# A nanobody interface with a DUF1499 protein

The target was a DUF1499 domain-containing protein from Euryarchaeota: MHPGEPSAIAPSTFEFYIGGSVGPSLYVRMVDGRLLYERASAGGYSGVVMEASPTPEEWGRFMETADRLGIREWEPEYVSAHSCCDVTYWHLRIEVDGRQIVVRGASGYPGSAGPEVSREFREFRAAVERLIGGSR

The starting nanobody, numbered sequentially along its chain, was: QLQLVESGGGLVQPGGSLRLSCEASGFISDDLLSAWYRQAPGKQRELVAFILSRGSTAYADSVKGRFTISRDNAKNTVYLQMNSLRPEDTAIYYCAKISKDPGGHFRQYWGKGTPVTVSS

The two are predicted to dock like this:
Amino acid sequence: MHPGEPSAIAPSTFEFYIGGSVGPSLYVRMVDGRLLYERASAGGYSGVVMEASPTPEEWGRFMETADRLGIREWEPEYVSAHSCCDVTYWHLRIEVDGRQIVVRGASGYPGSAGPEVSREFREFRAAVERLIGGSR
Amino acid sequence: QLQLVESGGGLVQPGGSLRLSCEASGFISDDLLSAWYRQAPGKQRELVAFILSRGSTAYADSVKGRFTISRDNAKNTVYLQMNSLRPEDTAIYYCAKISKDPGGHFRQYWGKGTPVTVSS
């Protein structure tokens, strides 16, 4: 038995977007096993596409984290009351064990009763950030 | 490429009603979120209401119970029914959408706005 060994298999699909009309945005998508990503300031699309190539070990750690955060049980939509000025929209599409998981949020998050960003979602965001920028 | 045109604004007395329309045209892909914002002169633009592709809605506290956002997919149109209007609802109302562009990238789209004046 090898407890804690990360999965070496990247998902076949991965797409993550988070942004609002006045805040920065991040858009990450998988193309041929590589991740293309772009960041934009308020309301914009930068057109500057960056690339990351996570190792099998980095993918394994990401997928293990996502599973621990309960991604398989996330609801299709999370909607909540928001602040006065904008709505934060996010979208996740990912394959896990041959199944497509599609989750959307508008100022709502898994693990939160209100509009506050949940611990689960913050940890998921950090995992995405490590995946695109943490490997050197 | 996606274009949004608002209509239905105008001058109305306090307590009156208006219905705003936001018609989408041009390239239309997955409509992920539609929203109404408003901006009064000299003030920050504020969110009024939004509706997700699956029909979930939310409203700013200042309009809850008085305004209703809805959608007619056959007409590619989003509506804002505004009842019990007050002078503080006076603003330019903007329609916004989050959708994918022809290249498959998430983008935000804005209409040019329709003015609403609530005055006796």

All structures and effects on binding were predicted by computer, not measured.

## CDR3 and CDR2

In round 1, K100R in CDR3 raised predicted binding and was carried into the running best. Both lysine and arginine formed a salt bridge with target E15, while binder S53 and R54 gained backbone hydrogen bonds to target E77. Arginine's longer reach may have let the binder settle differently while preserving the charge pair.

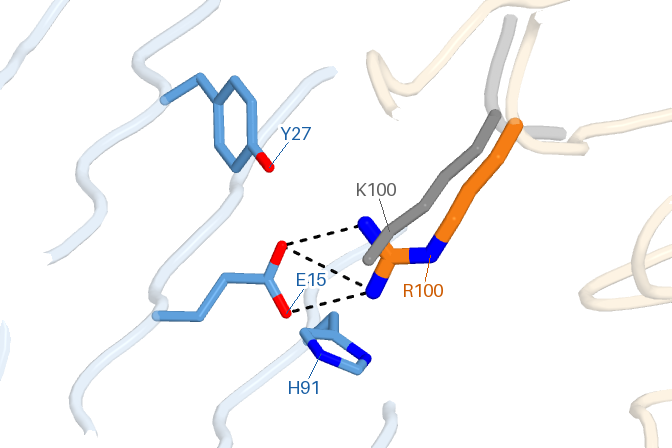
K100R, with the old side chain in gray, the new one in orange and target E15, Y27 and H91 in blue. In every panel, a dashed line is a polar contact in that particular model; the discussion ignores those that don't recur across predictions.

Compared with the running best, the binder carrying R54N in round 2 showed about the same predicted affinity. In CDR2, arginine had rested against target P76 and E77 and bonded to E77 through its backbone. Asparagine still made a hydrogen bond to E77, which may have been enough. It was not kept.

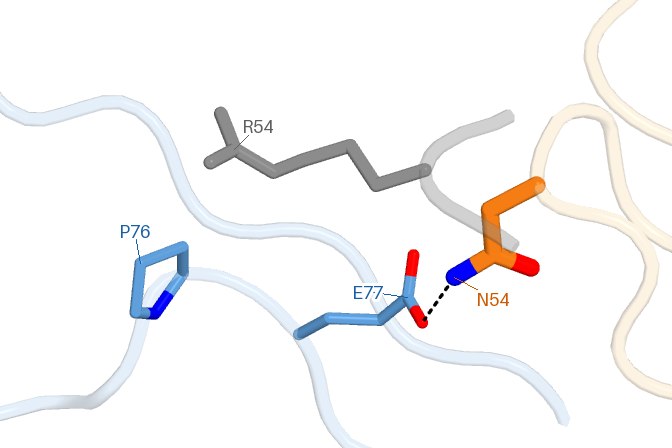
R54N beside target P76 and E77.

After F106W and R107Y in round 3, the binder was predicted to hold the target far more loosely, and both were dropped. Binder F106 had nestled among target E15, Y17, Y27, Y89 and H91, its backbone bonded to target Y45. Tryptophan retained only Y17 and Y27, whereas either residue at binder position 107 lay against Y45. A poor fit of the larger ring in this aromatic pocket seemed likely, though neither substitution was tested alone.

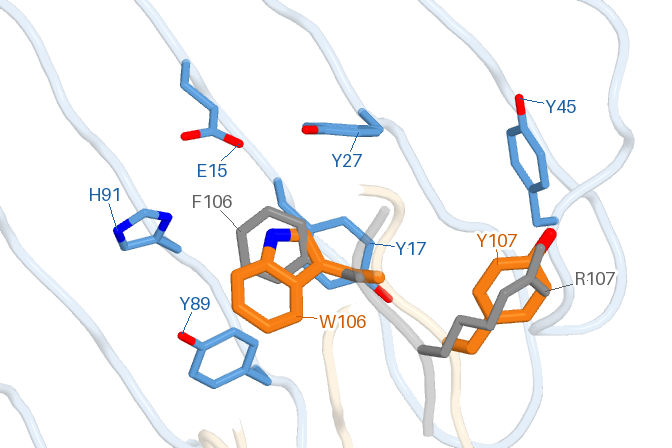
F106W and R107Y among target E15, Y17, Y27, Y45, Y89 and H91.

Round 4 evaluated R100L with F106Y, which greatly hurt predicted binding and were rejected. Leucine could not form the salt bridge to target E15, and tyrosine, despite adding only a hydroxyl, packed against just target Y17 and Y27. Either loss could have contributed.

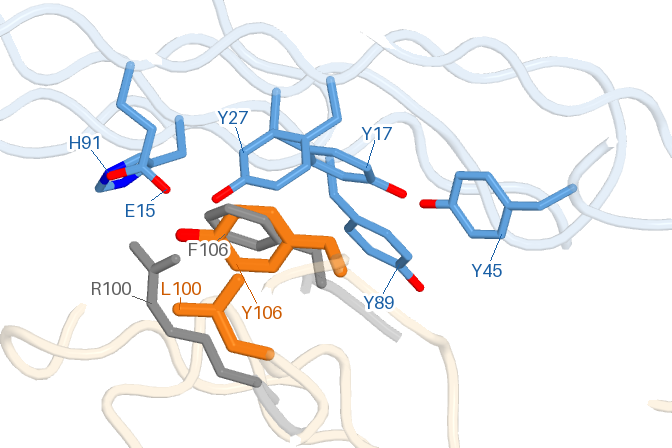
R100L and F106Y with target E15, Y17, Y27, Y45, Y89 and H91.

In round 5, G55K with R100L gave a strongly negative computed outcome, leaving the running best unchanged. Binder position 55 only grazed target E77 before and after, while leucine again gave up the bridge to target E15. Two large losses sharing R100L suggested that this charge pair mattered, although CDR2 also lost backbone hydrogen bonds to E77 here.

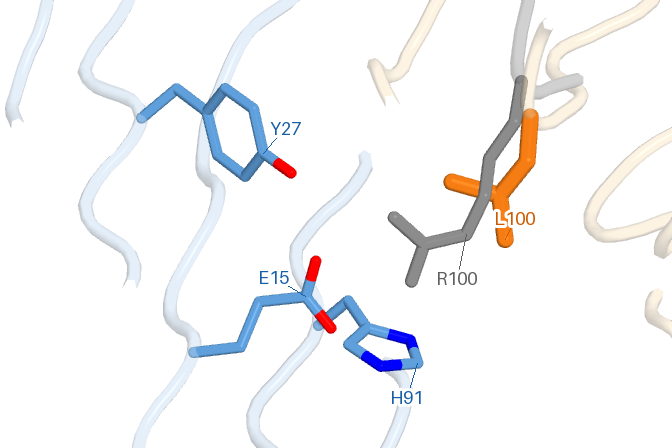
R100L near target E15, Y27 and H91.

What F50V and H105R did in round 6 was strengthen predicted binding, and both joined the running best. In CDR2, the small valine gave up most of phenylalanine's packing against target V79, V87 and A106. In CDR3, arginine stayed against target Y27 and Y45 and replaced histidine's hydrogen bond to target E38 with a salt bridge, despite the positive target R29 nearby. Binder D30 also gained a bridge to target R104. The new charge pairs may have outweighed the lost packing, but neither substitution could be credited alone.

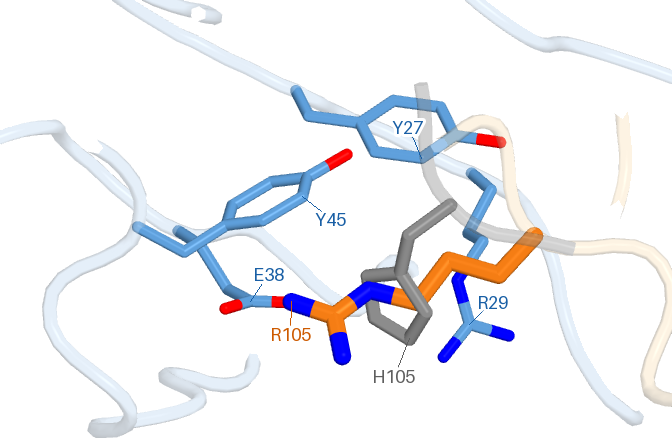
H105R among target Y27, R29, E38 and Y45.

## CDR1 and the framework

In round 7, D30Q and L32F together raised predicted binding and were carried forward. Glutamine gave up the salt bridge to target R104, and binder position 32 moved from target Y17 and H91 to Y89 and R104. The whole binder shifted: its framework residue R45 formed a salt bridge with target D86, and its Y37 bonded to the backbone of target V87. The benefit may have come from this new seating more than from any one local contact.

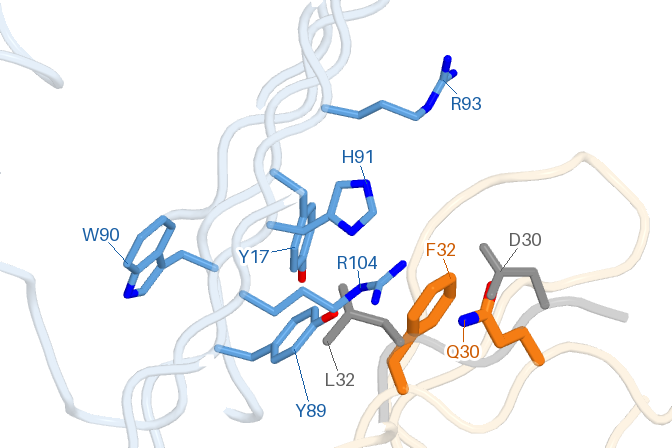
D30Q and L32F with target Y17, Y89, H91 and R104.

## The base of CDR3

Relative to the running best, the binder carrying Q108M in round 8 showed essentially no change in predicted affinity, and glutamine stayed. Methionine still lay against target S21 but lost the hydrogen bond to its backbone, suggesting that this bond added little.

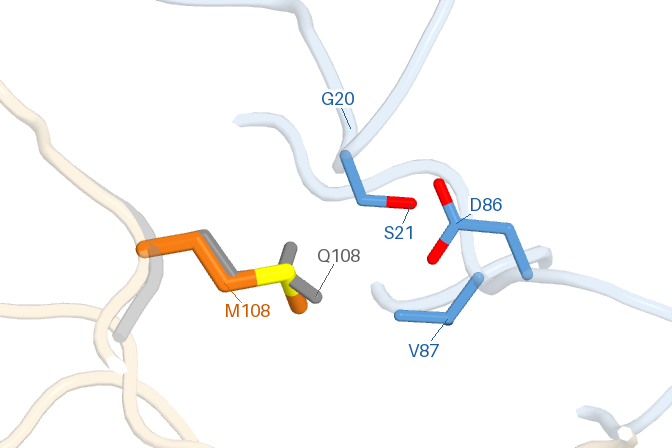
Q108M near target G20, S21, D86 and V87.

After G104L and Q108H in round 9, the modelled binder held on about as tightly as the running best, and neither was adopted. Leucine, like glycine, only brushed target Y27. Histidine stayed against target S21 and traded the hydrogen bond there for bonds to target Y17 and the G20 backbone, apparently an even exchange.

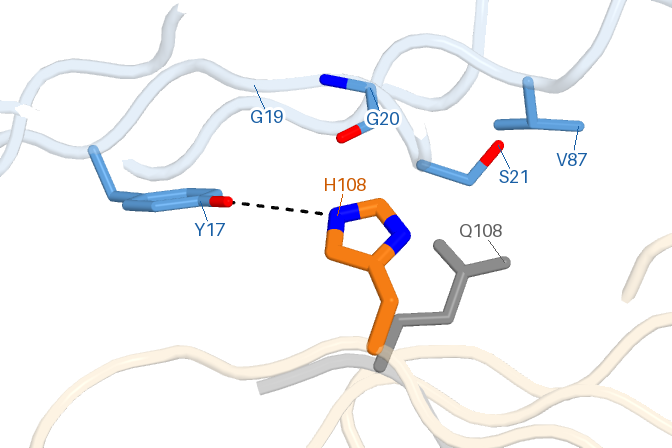
Q108H beside target Y17, G20 and S21.

Round 10 evaluated G55N with Q108W, which neither helped nor hurt predicted binding and were set aside. Binder position 55 remained at the fringe of target E77. Tryptophan covered target G20, S21 and V87 and bonded to the G20 backbone, while binder R45 lost its bridge to target D86. Position 108 thus seemed to tolerate very different side chains.

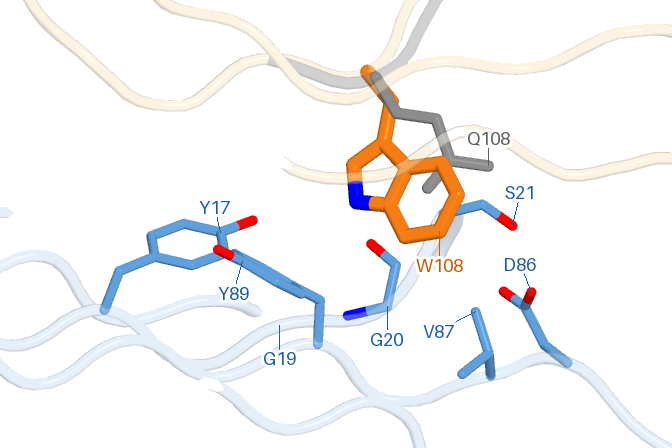
Q108W with target Y17, G20, S21, D86 and V87.

## CDR1 and the neighbouring loops

In round 11, F32Y with R100K kept predicted binding steady, so the running best stood. Tyrosine packed against target Y89 and R104 as phenylalanine had. Lysine lost arginine's hydrogen bond to target Y27 but preserved the bridge to target E15. The advantage of arginine in round 1 may therefore have depended on its surroundings.

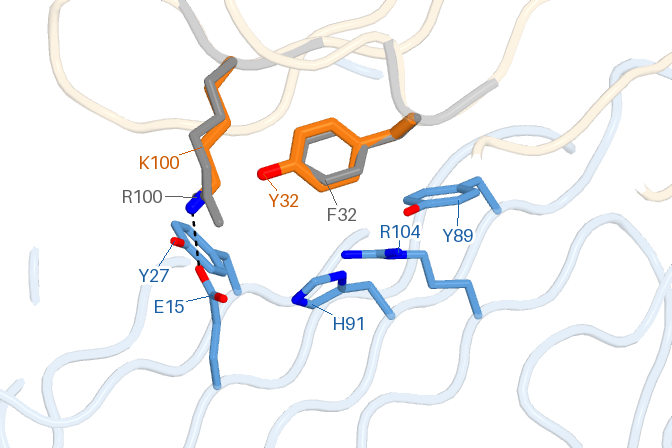
F32Y and R100K with target E15, Y27, Y89 and R104.

Against the running best, F32L alone in round 12 showed no real change in predicted affinity and was not kept. Leucine reached the same target residues, Y89 and R104, so an aromatic ring appeared unnecessary. Because this undid half of round 7, it pointed to D30Q as the likelier source of that gain.

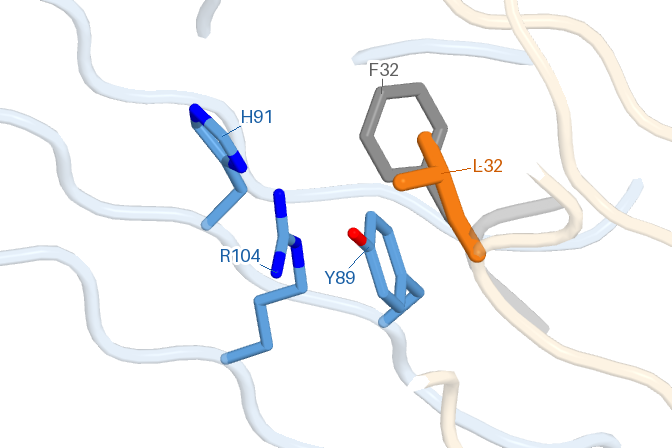
F32L beside target Y89, H91 and R104.

After F32V and R105D in round 13, the binder was expected to hold on more loosely, and the pair was dropped. Valine still touched target Y89 and R104. Aspartate formed a salt bridge with target R29 but lost arginine's bridge to target E38 and its packing against target Y45. A short acidic side chain may have suited this patch poorly, although the smaller valine could have shared the blame.

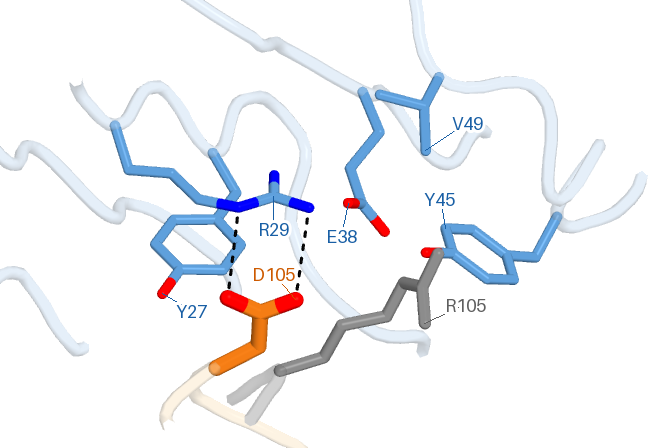
R105D among target Y27, R29, E38 and Y45.

Round 14 evaluated S53R and T57M in CDR2, which made little difference to predicted binding and were not retained. Arginine kept the backbone hydrogen bond to target E77 but lost serine's side-chain bonds to target E77 and R104. It lay against R104 instead, where like charges may have offset the added packing. Binder position 57 hardly reached target V79 with either side chain.

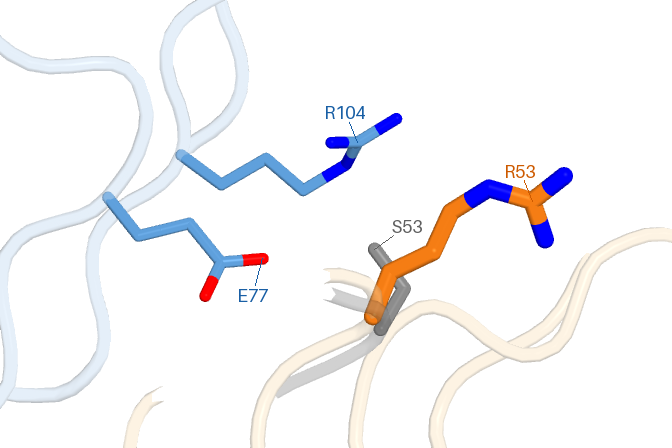
S53R next to target E77 and R104.

In round 15, Q30W lowered predicted binding and was rejected. Glutamine had only skimmed target R104, and tryptophan found no stable partner. Neighbouring CDR1 residues gained contacts, but binder Y37 and R45 lost interactions with target D86 and V87 that had appeared in round 7. The bulky ring may have acted indirectly, by changing how the binder sat.

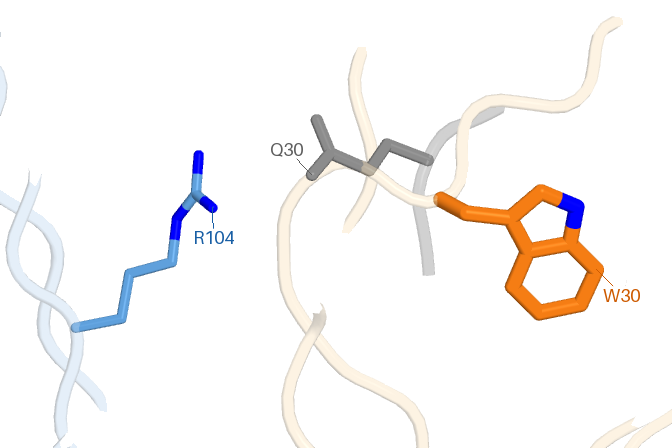
Q30W near target R104.

Compared with the running best, the binder carrying I98V and R100K in round 16 showed similar predicted affinity, and neither substitution was kept. Valine, one carbon smaller than isoleucine, still met target Y89, and lysine again paired with target E15. Both conservative substitutions seemed to preserve the chemistry that mattered.

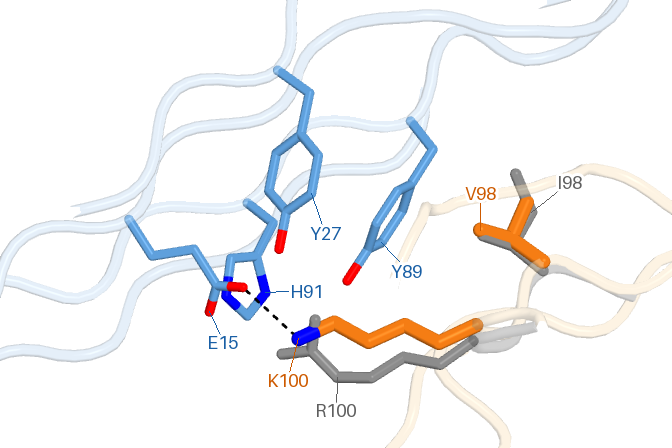
I98V and R100K with target E15, Y27, Y89 and H91.

After Q30E and R105F in round 17, the modelled binder held on about as tightly as before, so the running best stayed. Glutamate made only glancing contact with target R93 and R104. Phenylalanine lost the bridge to target E38, but it packed against target Y27, R29 and Y45 without placing a positive charge beside R29. Set against round 13, this suggested that covering both tyrosines could matter as much as charge, though both rounds included a second substitution.

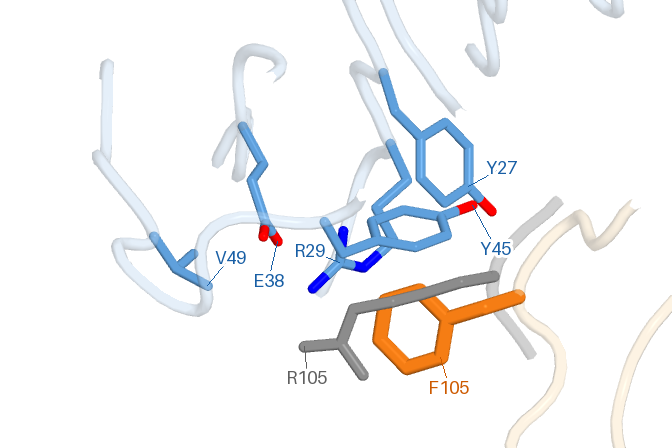
R105F among target Y27, R29, E38 and Y45.

What F32L and L33Y did in round 18 was weaken predicted binding, and they were discarded. Tyrosine at binder position 33 still rested on target Y89, but position 32 slid from Y89 toward target Y17 and H91, and binder Y37 lost contacts with target D86 and V87. Since F32L alone had been neutral, L33Y was the likely cause, at least in this pairing, perhaps because its ring crowded the interface.

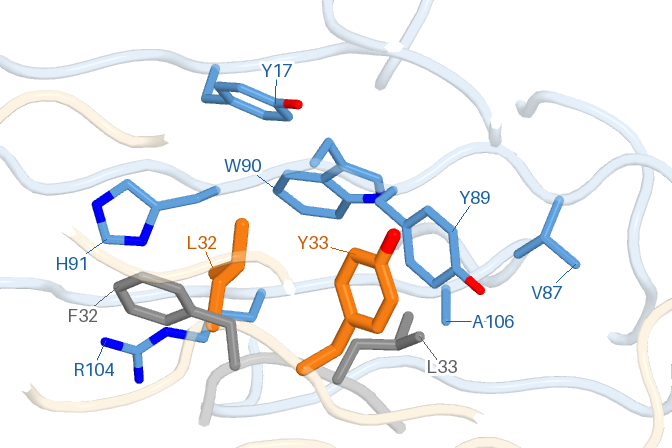
F32L and L33Y with target Y17, V87, Y89, H91 and R104.

## The whole interface

The best design overall came from round 7 and carried D30Q, L32F, F50V, K100R and H105R. It was predicted to bind far better than the start, and its interface was modelled with confidence.

Its sequence was: QLQLVESGGGLVQPGGSLRLSCEASGFISQDFLSAWYRQAPGKQRELVAVILSRGSTAYADSVKGRFTISRDNAKNTVYLQMNSLRPEDTAIYYCAKISRDPGGRFRQYWGKGTPVTVSS

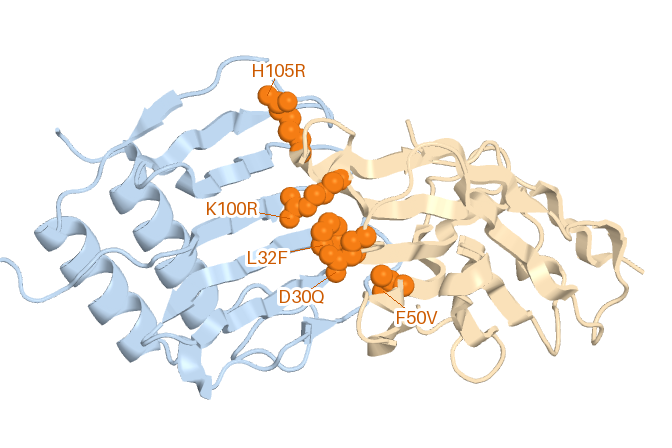
The final complex, with the target in pale blue, the binder in pale orange and side chains that differ from the start as orange spheres.

In CDR3, the predictions favored a positive side chain at position 100 to pair with target E15, and phenylalanine at 106 in the pocket lined by target Y17, Y27, Y89 and H91. At binder position 105 they favored a side chain large enough to cover target Y27 and Y45, such as arginine or phenylalanine. Around target Y89 they favored hydrophobic binder residues: leucine, phenylalanine or tyrosine at 32, leucine at 33, and isoleucine or valine at 98. The preferred pose also kept CDR2 hydrogen bonded to target E77, and framework Y37 and R45 against the target loop bearing D86 and V87. Binder position 108 tolerated variety.

The predictions argued against tryptophan at binder position 30 and, from paired substitutions only, against leucine at 100, larger rings at 106, aspartate at 105 and tyrosine at 33.